# Minibinder mutations against a RelE/ParE family toxin

The binder covered an exposed strand and a neighbouring helical face of the target, a type II toxin-antitoxin RelE/ParE family toxin from Pseudomonadota. This surface combined a hydrophobic patch with a rim rich in arginine. All structures and binding effects described here were computed, and none was measured.

Target sequence: MYNWYSVRKPIRFVANSLEELQEFPQDARRAAGYQLDRIQRRSEPEGWKPLATIGPGVGELRIRAFSGAFRVIYVARFEEAVYVLHCFQKTTRKTAQPDLKTARSRYRFVVRSRL

Starting binder, 69 residues: MTIEELMKKYLVEEIQVFPDAENKYLVLLKHPAPPGEPPDYDFFAVTTANGTDEELIAAIEKKVKEIKQ

In silico complex, binder last:
């Protein structure tokens, strides 16, 4: 174990969600990292909204950056880890249906994998 | 250099193993901010051939230098 701070809940990036986060421009990527660190430390992130239609405990981080609006869909209700489900740039005021479908599919995968 | 010394030198806050992948590590890098401003963070992954600390140190060092370029 290389984490000498035991205060942080583990974080797991489902499917290619880490690669999705790394494709954000630097300011968005680093701002999202700050909010995910807060979630790992069991603090409420800044600028989030529940996404109960995907499942219990699912939230959406709302990241504003110079080049646009970005979203990180996550679930933090499980004791073993925070799961990052999907990271994407928002092109409309509402989250697009393909992004919601991606997040829902990955949420279902997490639930099944935990059994 | 030890893993602890690397983490202090570069402000690596956490290193996790991936639960389903051998020799793959998730690294949390802190970017300090001026007083009164929140810090920034980067997540990245590194992979090592044999899981040794020497390989992990080298992989993280390389990635941090690329990020700070």

The starting design was the first lead. Each mutant was made from the current lead and compared with it, and its mutations were carried forward only if it became the new lead.

Mutant 1. Q16R, L26E and F43V changed all three binder strands. Q16 had touched target P10 and hydrogen-bonded to the I11 backbone, L26 had rested on target F13 and L18, and F43 on target I11, F13, G33 and L36. Put simply, this binder was predicted to stick far less tightly. No reliable pose emerged. Adding a charge and removing a ring at the hydrophobic patch were plausible causes.

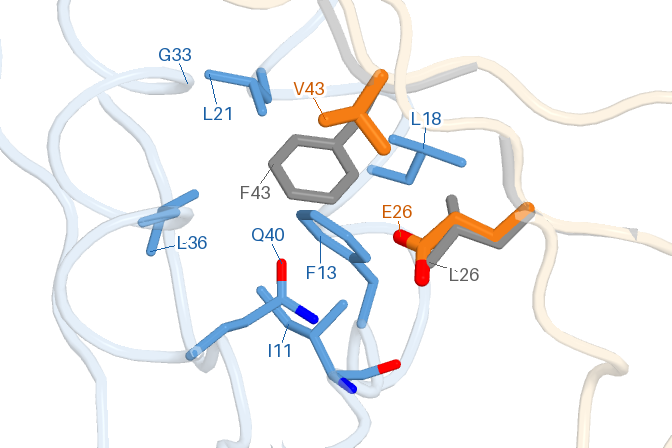
F43V and L26E laid onto the earlier pose near target I11, F13, L18 and L36, with old side chains gray, new ones orange and target residues blue. In every panel, a dashed line is a polar contact in that particular model; a bond that most other predictions lack is treated as absent in the text.

Mutant 2. Q16N, L28Q, P38I and A45E came together. Binder Q16 had met target P10 and I11, L28 had lain against target R8, P38 against target Y34, and A45 had grazed target L18 and Q22. Given these mutations, the model expected greatly diminished binding. It could not place the binder with confidence. The shorter N16 may have missed the target backbone, though no mutation was isolated.

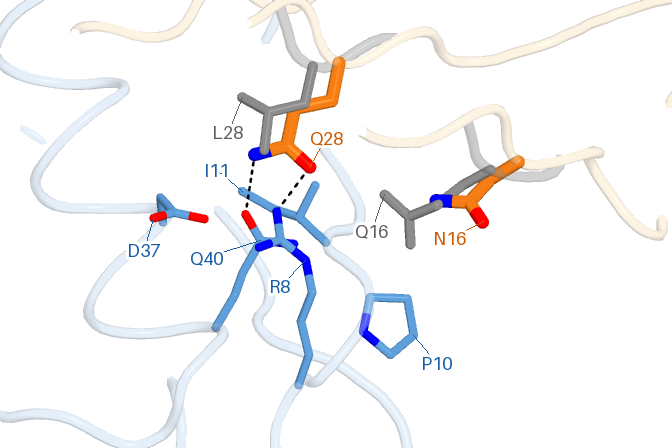
Q16N and L28Q beside target R8, P10 and I11.

Mutant 3. The mutations were P19A, L28M, Y41R and I67L. Binder Y41, in the third strand, had covered target G33, Y34 and D37, hydrogen-bonding to D37 and, backbone to backbone, to R30. P19 had touched target R12, L28 target R8, and I67 had brushed target R30. From what the model said, the set likely diminished binding. M28 reached target D37, and the new arginine formed a salt bridge with it but sat near the like-charged target R41. That repulsion, with the loss of the R30 backbone bond and the R12 contact, may have outweighed the gains.

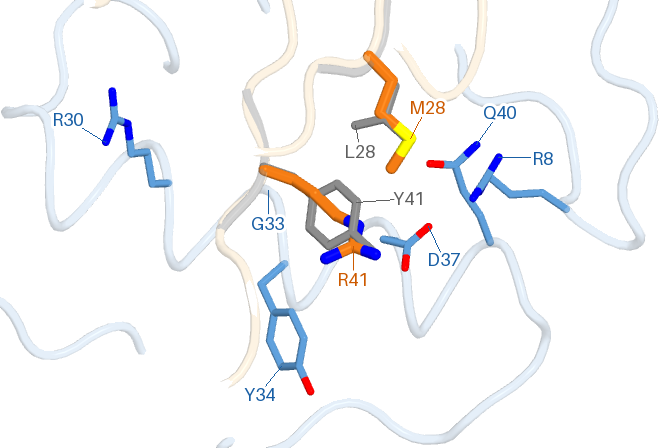
Y41R and L28M beside target R8, Y34 and D37.

Mutant 4. E14L, Y41E and D53M replaced binder residues that had hydrogen-bonded to target Q40, D37 and Y2, respectively. Predicted affinity fell far below that of the current lead. There was no dependable pose, but a glutamate at binder position 41 would probably have been repelled by target D37.

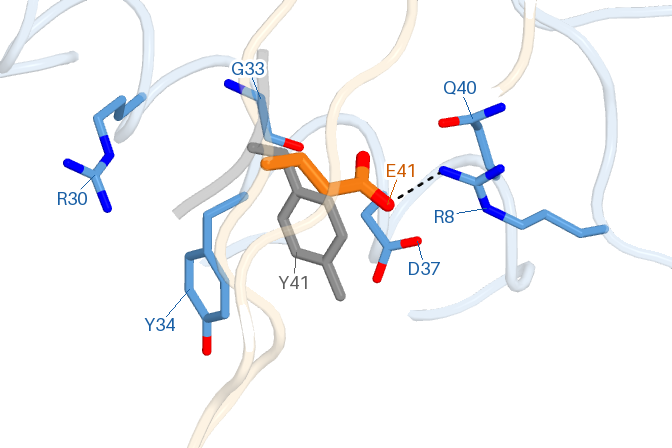
Y41E near target G33, Y34 and D37.

Mutant 5. I15L, L26G and A45V altered the binder's sheet. I15 had touched target Y2, L26 had covered target F13 and L18, and A45 had only skimmed target L18 and Q22. In short, the model had this binder sticking much less tightly. Its placement was uncertain. Glycine, like the earlier glutamate at binder position 26, would have left the patch without a hydrophobic partner there.

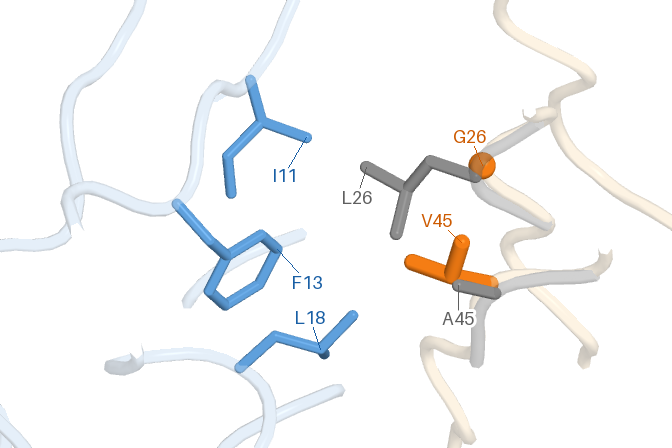
L26G and A45V laid onto the earlier pose near target I11, F13 and L18.

Mutant 6. M7L, L28P and L56F were combined. Binder M7 had made no steady target contact, L28 had leaned on target R8, and L56 on target Y2. With these mutations, expected binding was sharply diminished. The model settled on no trustworthy complex. Proline lacks the backbone NH used in strand pairing, so it may have disturbed the binder's central strand.

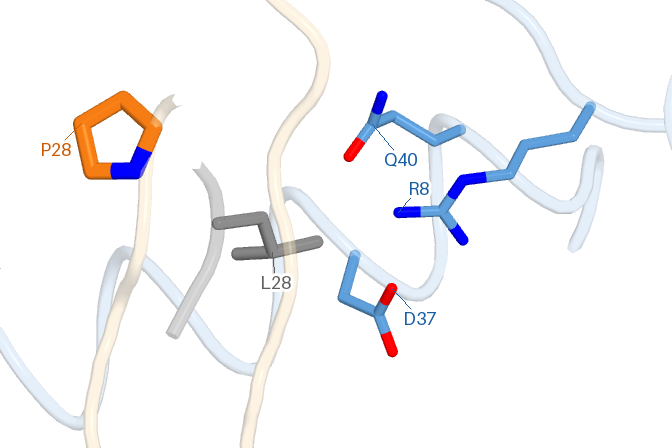
L28P near target R8, D37 and Q40.

Mutant 7. This mutant carried K8Y, I15V, Y41L and D53L. Binder K8 had lacked a steady contact, I15 and D53 had met target Y2, and Y41 had stretched over target G33, Y34 and D37. According to the model, the set likely weakened binding severely. No convincing pose was found. The short, branched leucine may have fitted the helix face poorly, although the mutations near target Y2 could also have contributed.

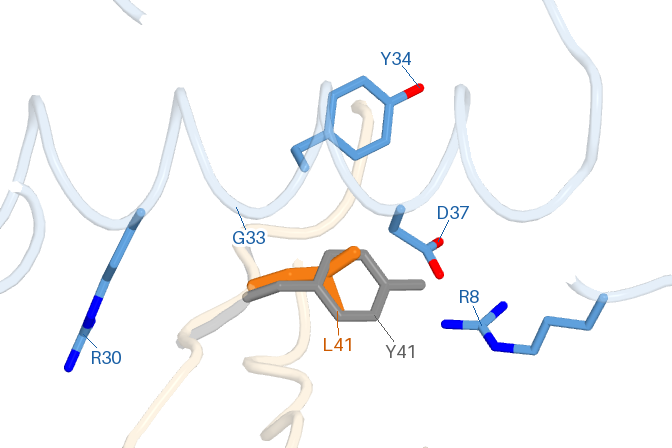
Y41L near target G33, Y34 and D37.

Mutant 8. P38K changed a binder loop residue that had rested on target Y34. Predicted affinity increased relative to the current lead, and this mutant took its place. The lysine kept the Y34 contact and added a salt bridge to target E46. Its long carbon chain apparently stood in for the proline ring while carrying a positive charge to an acidic partner.

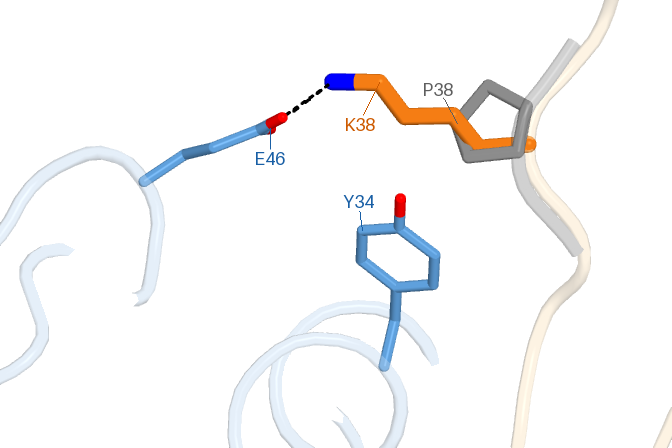
P38K with target Y34 and E46.

Mutant 9. Q16L, H31E and F44Y were made together. Binder Q16 had bonded to the target I11 backbone, H31 had lain against and hydrogen-bonded to target R30, and F44 had grazed target L18 and Q22. Put simply, the binder was predicted to hold on far less tightly. It adopted a different pose, with L16 against target Q26, R29 and R30, E31 brushing target P10, and Y44 brushing target R8 and D37. The original anchors at binder positions 16 and 31 may have helped set the orientation.

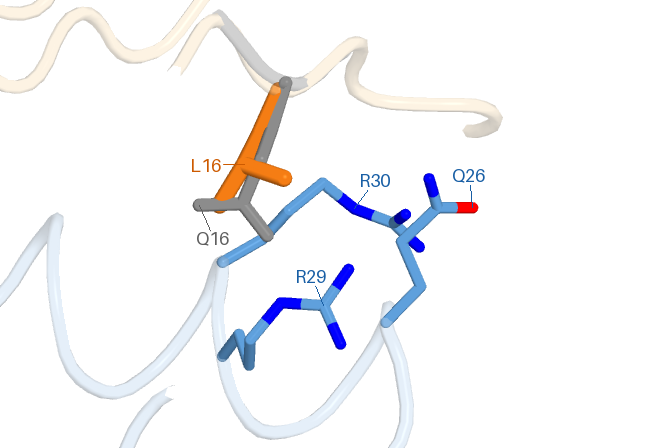
Q16L near target Q26, R29 and R30, with the earlier binder laid onto this mutant's pose.

Mutant 10. D42V replaced a third-strand binder aspartate that had formed salt bridges with target R29 and R30. Given D42V, the model expected much poorer binding. It could no longer position the binder reliably. Since this was the only mutation, the negative charge facing those arginines was probably a main anchor.

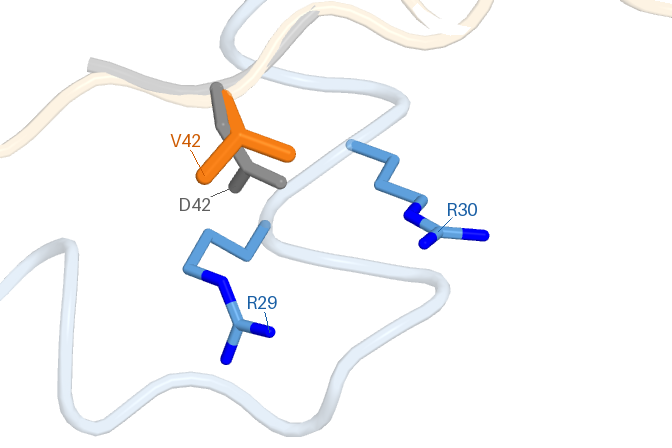
D42V beside target R29 and R30.

Mutant 11. The mutations were E14H, F18W, Y41K and F44M. Binder E14 had met target R8 and Q40, Y41 had covered target G33, Y34 and D37, and F18 and F44 had lightly touched target L18. From what the model said, binding was likely much diminished. The pose was unresolved, leaving the cause open, but lysine at binder position 41 could have been repelled by target R41, as suspected for arginine.

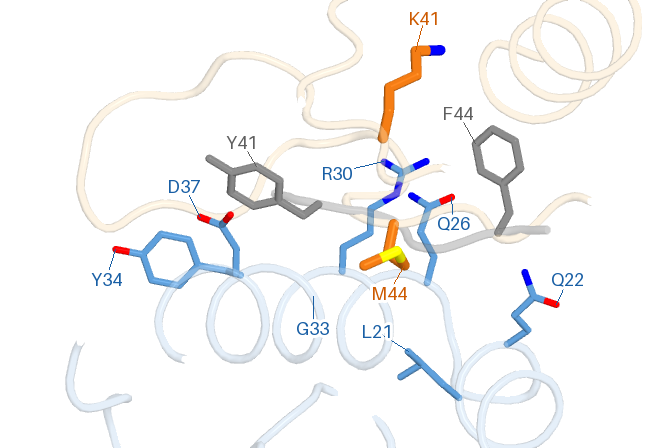
Y41K and F44M laid onto the earlier pose near target Q22, G33, Y34 and D37.

Mutant 12. Q16N, L28Q, H31E and K38I came as a set. Binder Q16 had contacted target P10 and I11, L28 target R8, H31 target R30, and K38 target Y34 and E46. Computed affinity dropped far below that of the current lead. No credible complex formed. Isoleucine could not have kept the E46 salt bridge, and the same residues at binder positions 16, 28 and 38 had accompanied the loss in mutant 2.

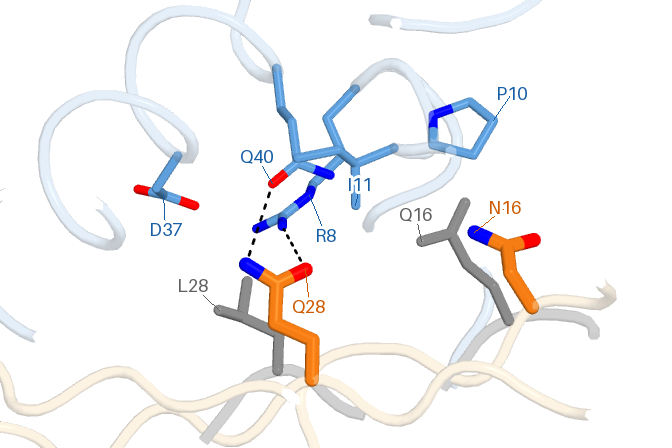
L28Q and Q16N beside target R8, P10 and I11.

Mutant 13. E14S, Y41M and F43Y were combined. Binder E14 had met target R8 and Q40, Y41 had lain over target G33, Y34 and D37, and F43 had filled the hydrophobic patch. Put simply, this binder was predicted to stick more tightly, and it became the current lead. Y43 kept the ring's contacts and added hydrogen bonds to target Q40 and the D37 backbone. M41 covered the same helix residues and made the backbone bond to target R30, while S14 only skimmed target S6 and R8. Tyrosine plausibly took over Q40 from E14, and flexible, uncharged methionine may have suited the helix, but neither was tested alone.

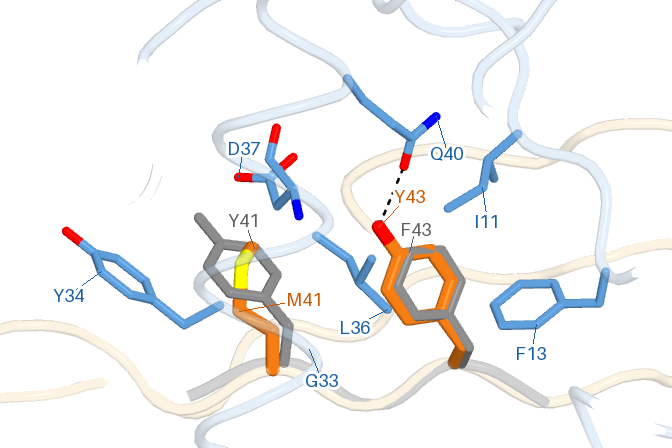
F43Y and Y41M among target I11, F13, Y34, D37 and Q40.

Mutant 14. This mutant carried E13Q, V17P, H31F and I57V. Binder E13 had made a salt bridge and a backbone hydrogen bond with target R8, and H31 had touched and hydrogen-bonded to target R30. V17 and I57 had no steady target contacts. Given these mutations, the model expected improved binding, and this became the current lead. Q13 hydrogen-bonded to target D37, F31 lay against target R30, and binder S14 replaced L28 against target R8. Binder Y43 lost its backbone-mediated bonds to target Q22 and D37. Removing a negative charge near target D37 and setting a phenyl ring against an arginine may both have helped, though the credit could not be divided.

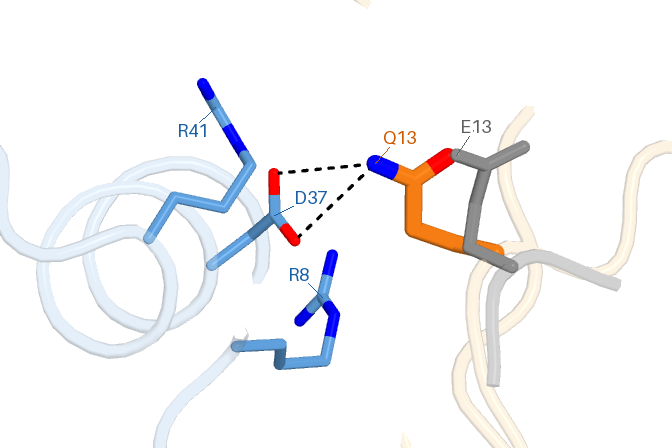
E13Q with target R8, D37 and R41.

Mutant 15. L28K changed a central-strand binder leucine that now rested on target D37. By the model's account, it likely diminished binding greatly. The lysine formed a salt bridge with target D37 and a hydrogen bond to target Q40, but came close to the positive target R8. Binder Q13, S14 and P19 lost their contacts with target D37, R8 and R12. Repulsion and displaced neighbours probably cost more than the new bonds returned.

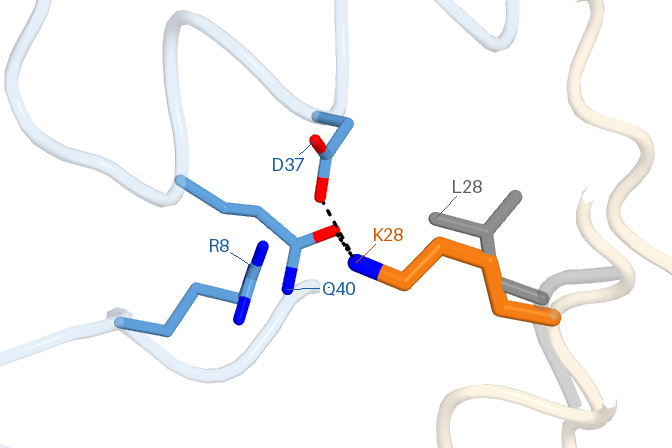
L28K among target R8, D37 and Q40.

Mutant 16. F31K replaced the binder loop ring that had lain against target R30. Predicted affinity decreased steeply relative to the current lead. The lysine still touched R30, putting like charges together, which was the likely problem. Binder D40 gained a salt bridge to that arginine, but binder M41 lost its backbone bond to it.

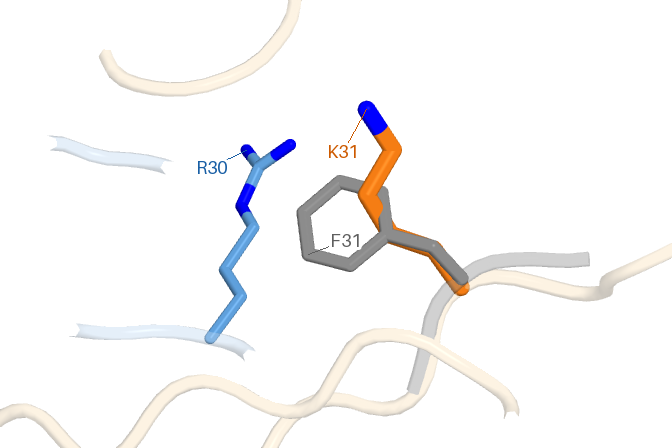
F31K beside target R30.

Mutant 17. The mutations were Q13K, P39I and M41N. Binder Q13 had hydrogen-bonded to target D37, P39 had touched target Y34, and M41 had spanned target G33, Y34 and D37. In short, the binder was predicted to stick far less tightly. The model gave no firm placement. Asparagine may have been too short to cover the helix, and lysine may have been unwelcome near target R8.

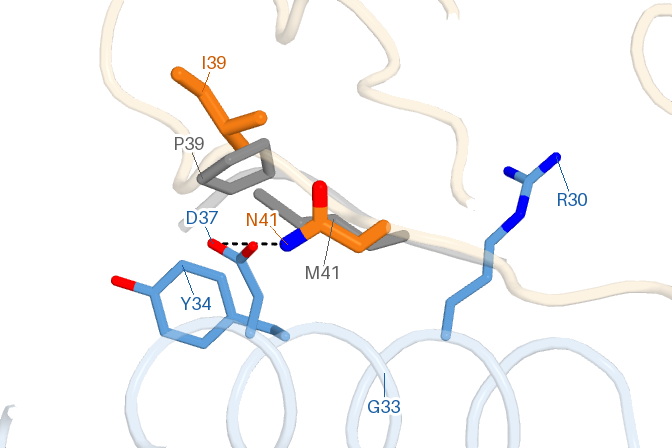
M41N and P39I near target R30, G33, Y34 and D37.

Mutant 18. L28I swapped the binder leucine resting on target D37 for its isomer. Given L28I, the model expected strongly diminished binding. Isoleucine left D37 and only grazed target R8 and Q40, while binder Q13 and S14 again lost their contacts. Branching nearer the backbone may have spoiled the fit, though the contacts did not fully explain so large a drop.

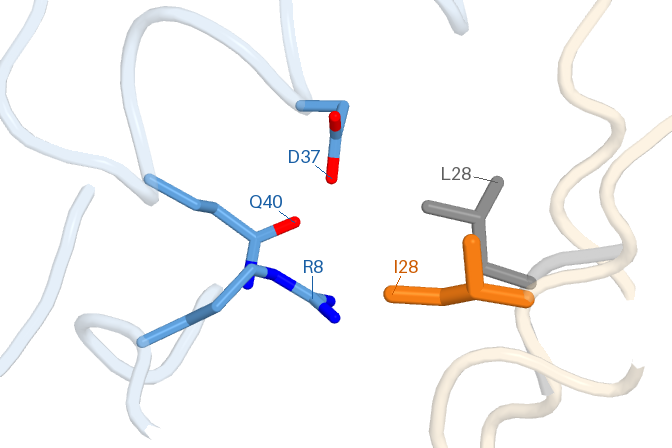
L28I among target R8, D37 and Q40.

The best design overall was mutant 14, carrying E13Q, E14S, V17P, H31F, P38K, Y41M, F43Y and I57V. It had a confidently modelled interface and was predicted to bind far better than the starting design.

Final binder: MTIEELMKKYLVQSIQPFPDAENKYLVLLKFPAPPGEKPDMDYFAVTTANGTDEELVAAIEKKVKEIKQ

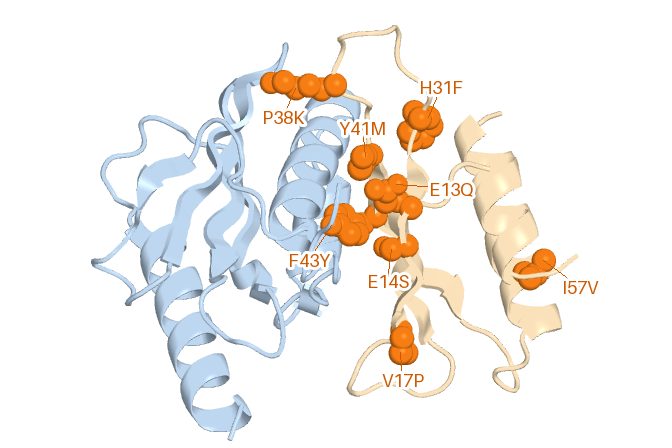
The final complex, with the target pale blue, the binder pale orange and side chains that differ from the start shown as orange spheres.

The predictions favored a hydrophobic centre with carefully matched charges around it. Single mutations gave the clearest evidence: binder D42 facing target R29 and R30, K38 reaching over target Y34 to E46, leucine rather than isoleucine or lysine at binder position 28, and phenylalanine rather than lysine at 31.

Less certain evidence from combined mutations favored an aromatic ring at binder position 43 and leucine at 26 over the patch formed by target I11, F13, L18 and L36. It also favored binder Q16 bonding to the target I11 backbone, Q13 bonding to target D37, and a long, uncharged residue such as methionine at binder position 41. The predictions argued against small or charged residues on the hydrophobic patch, proline in the central strand, and positive charges beside target R8, R30 or R41, even where they gained a salt bridge to target D37.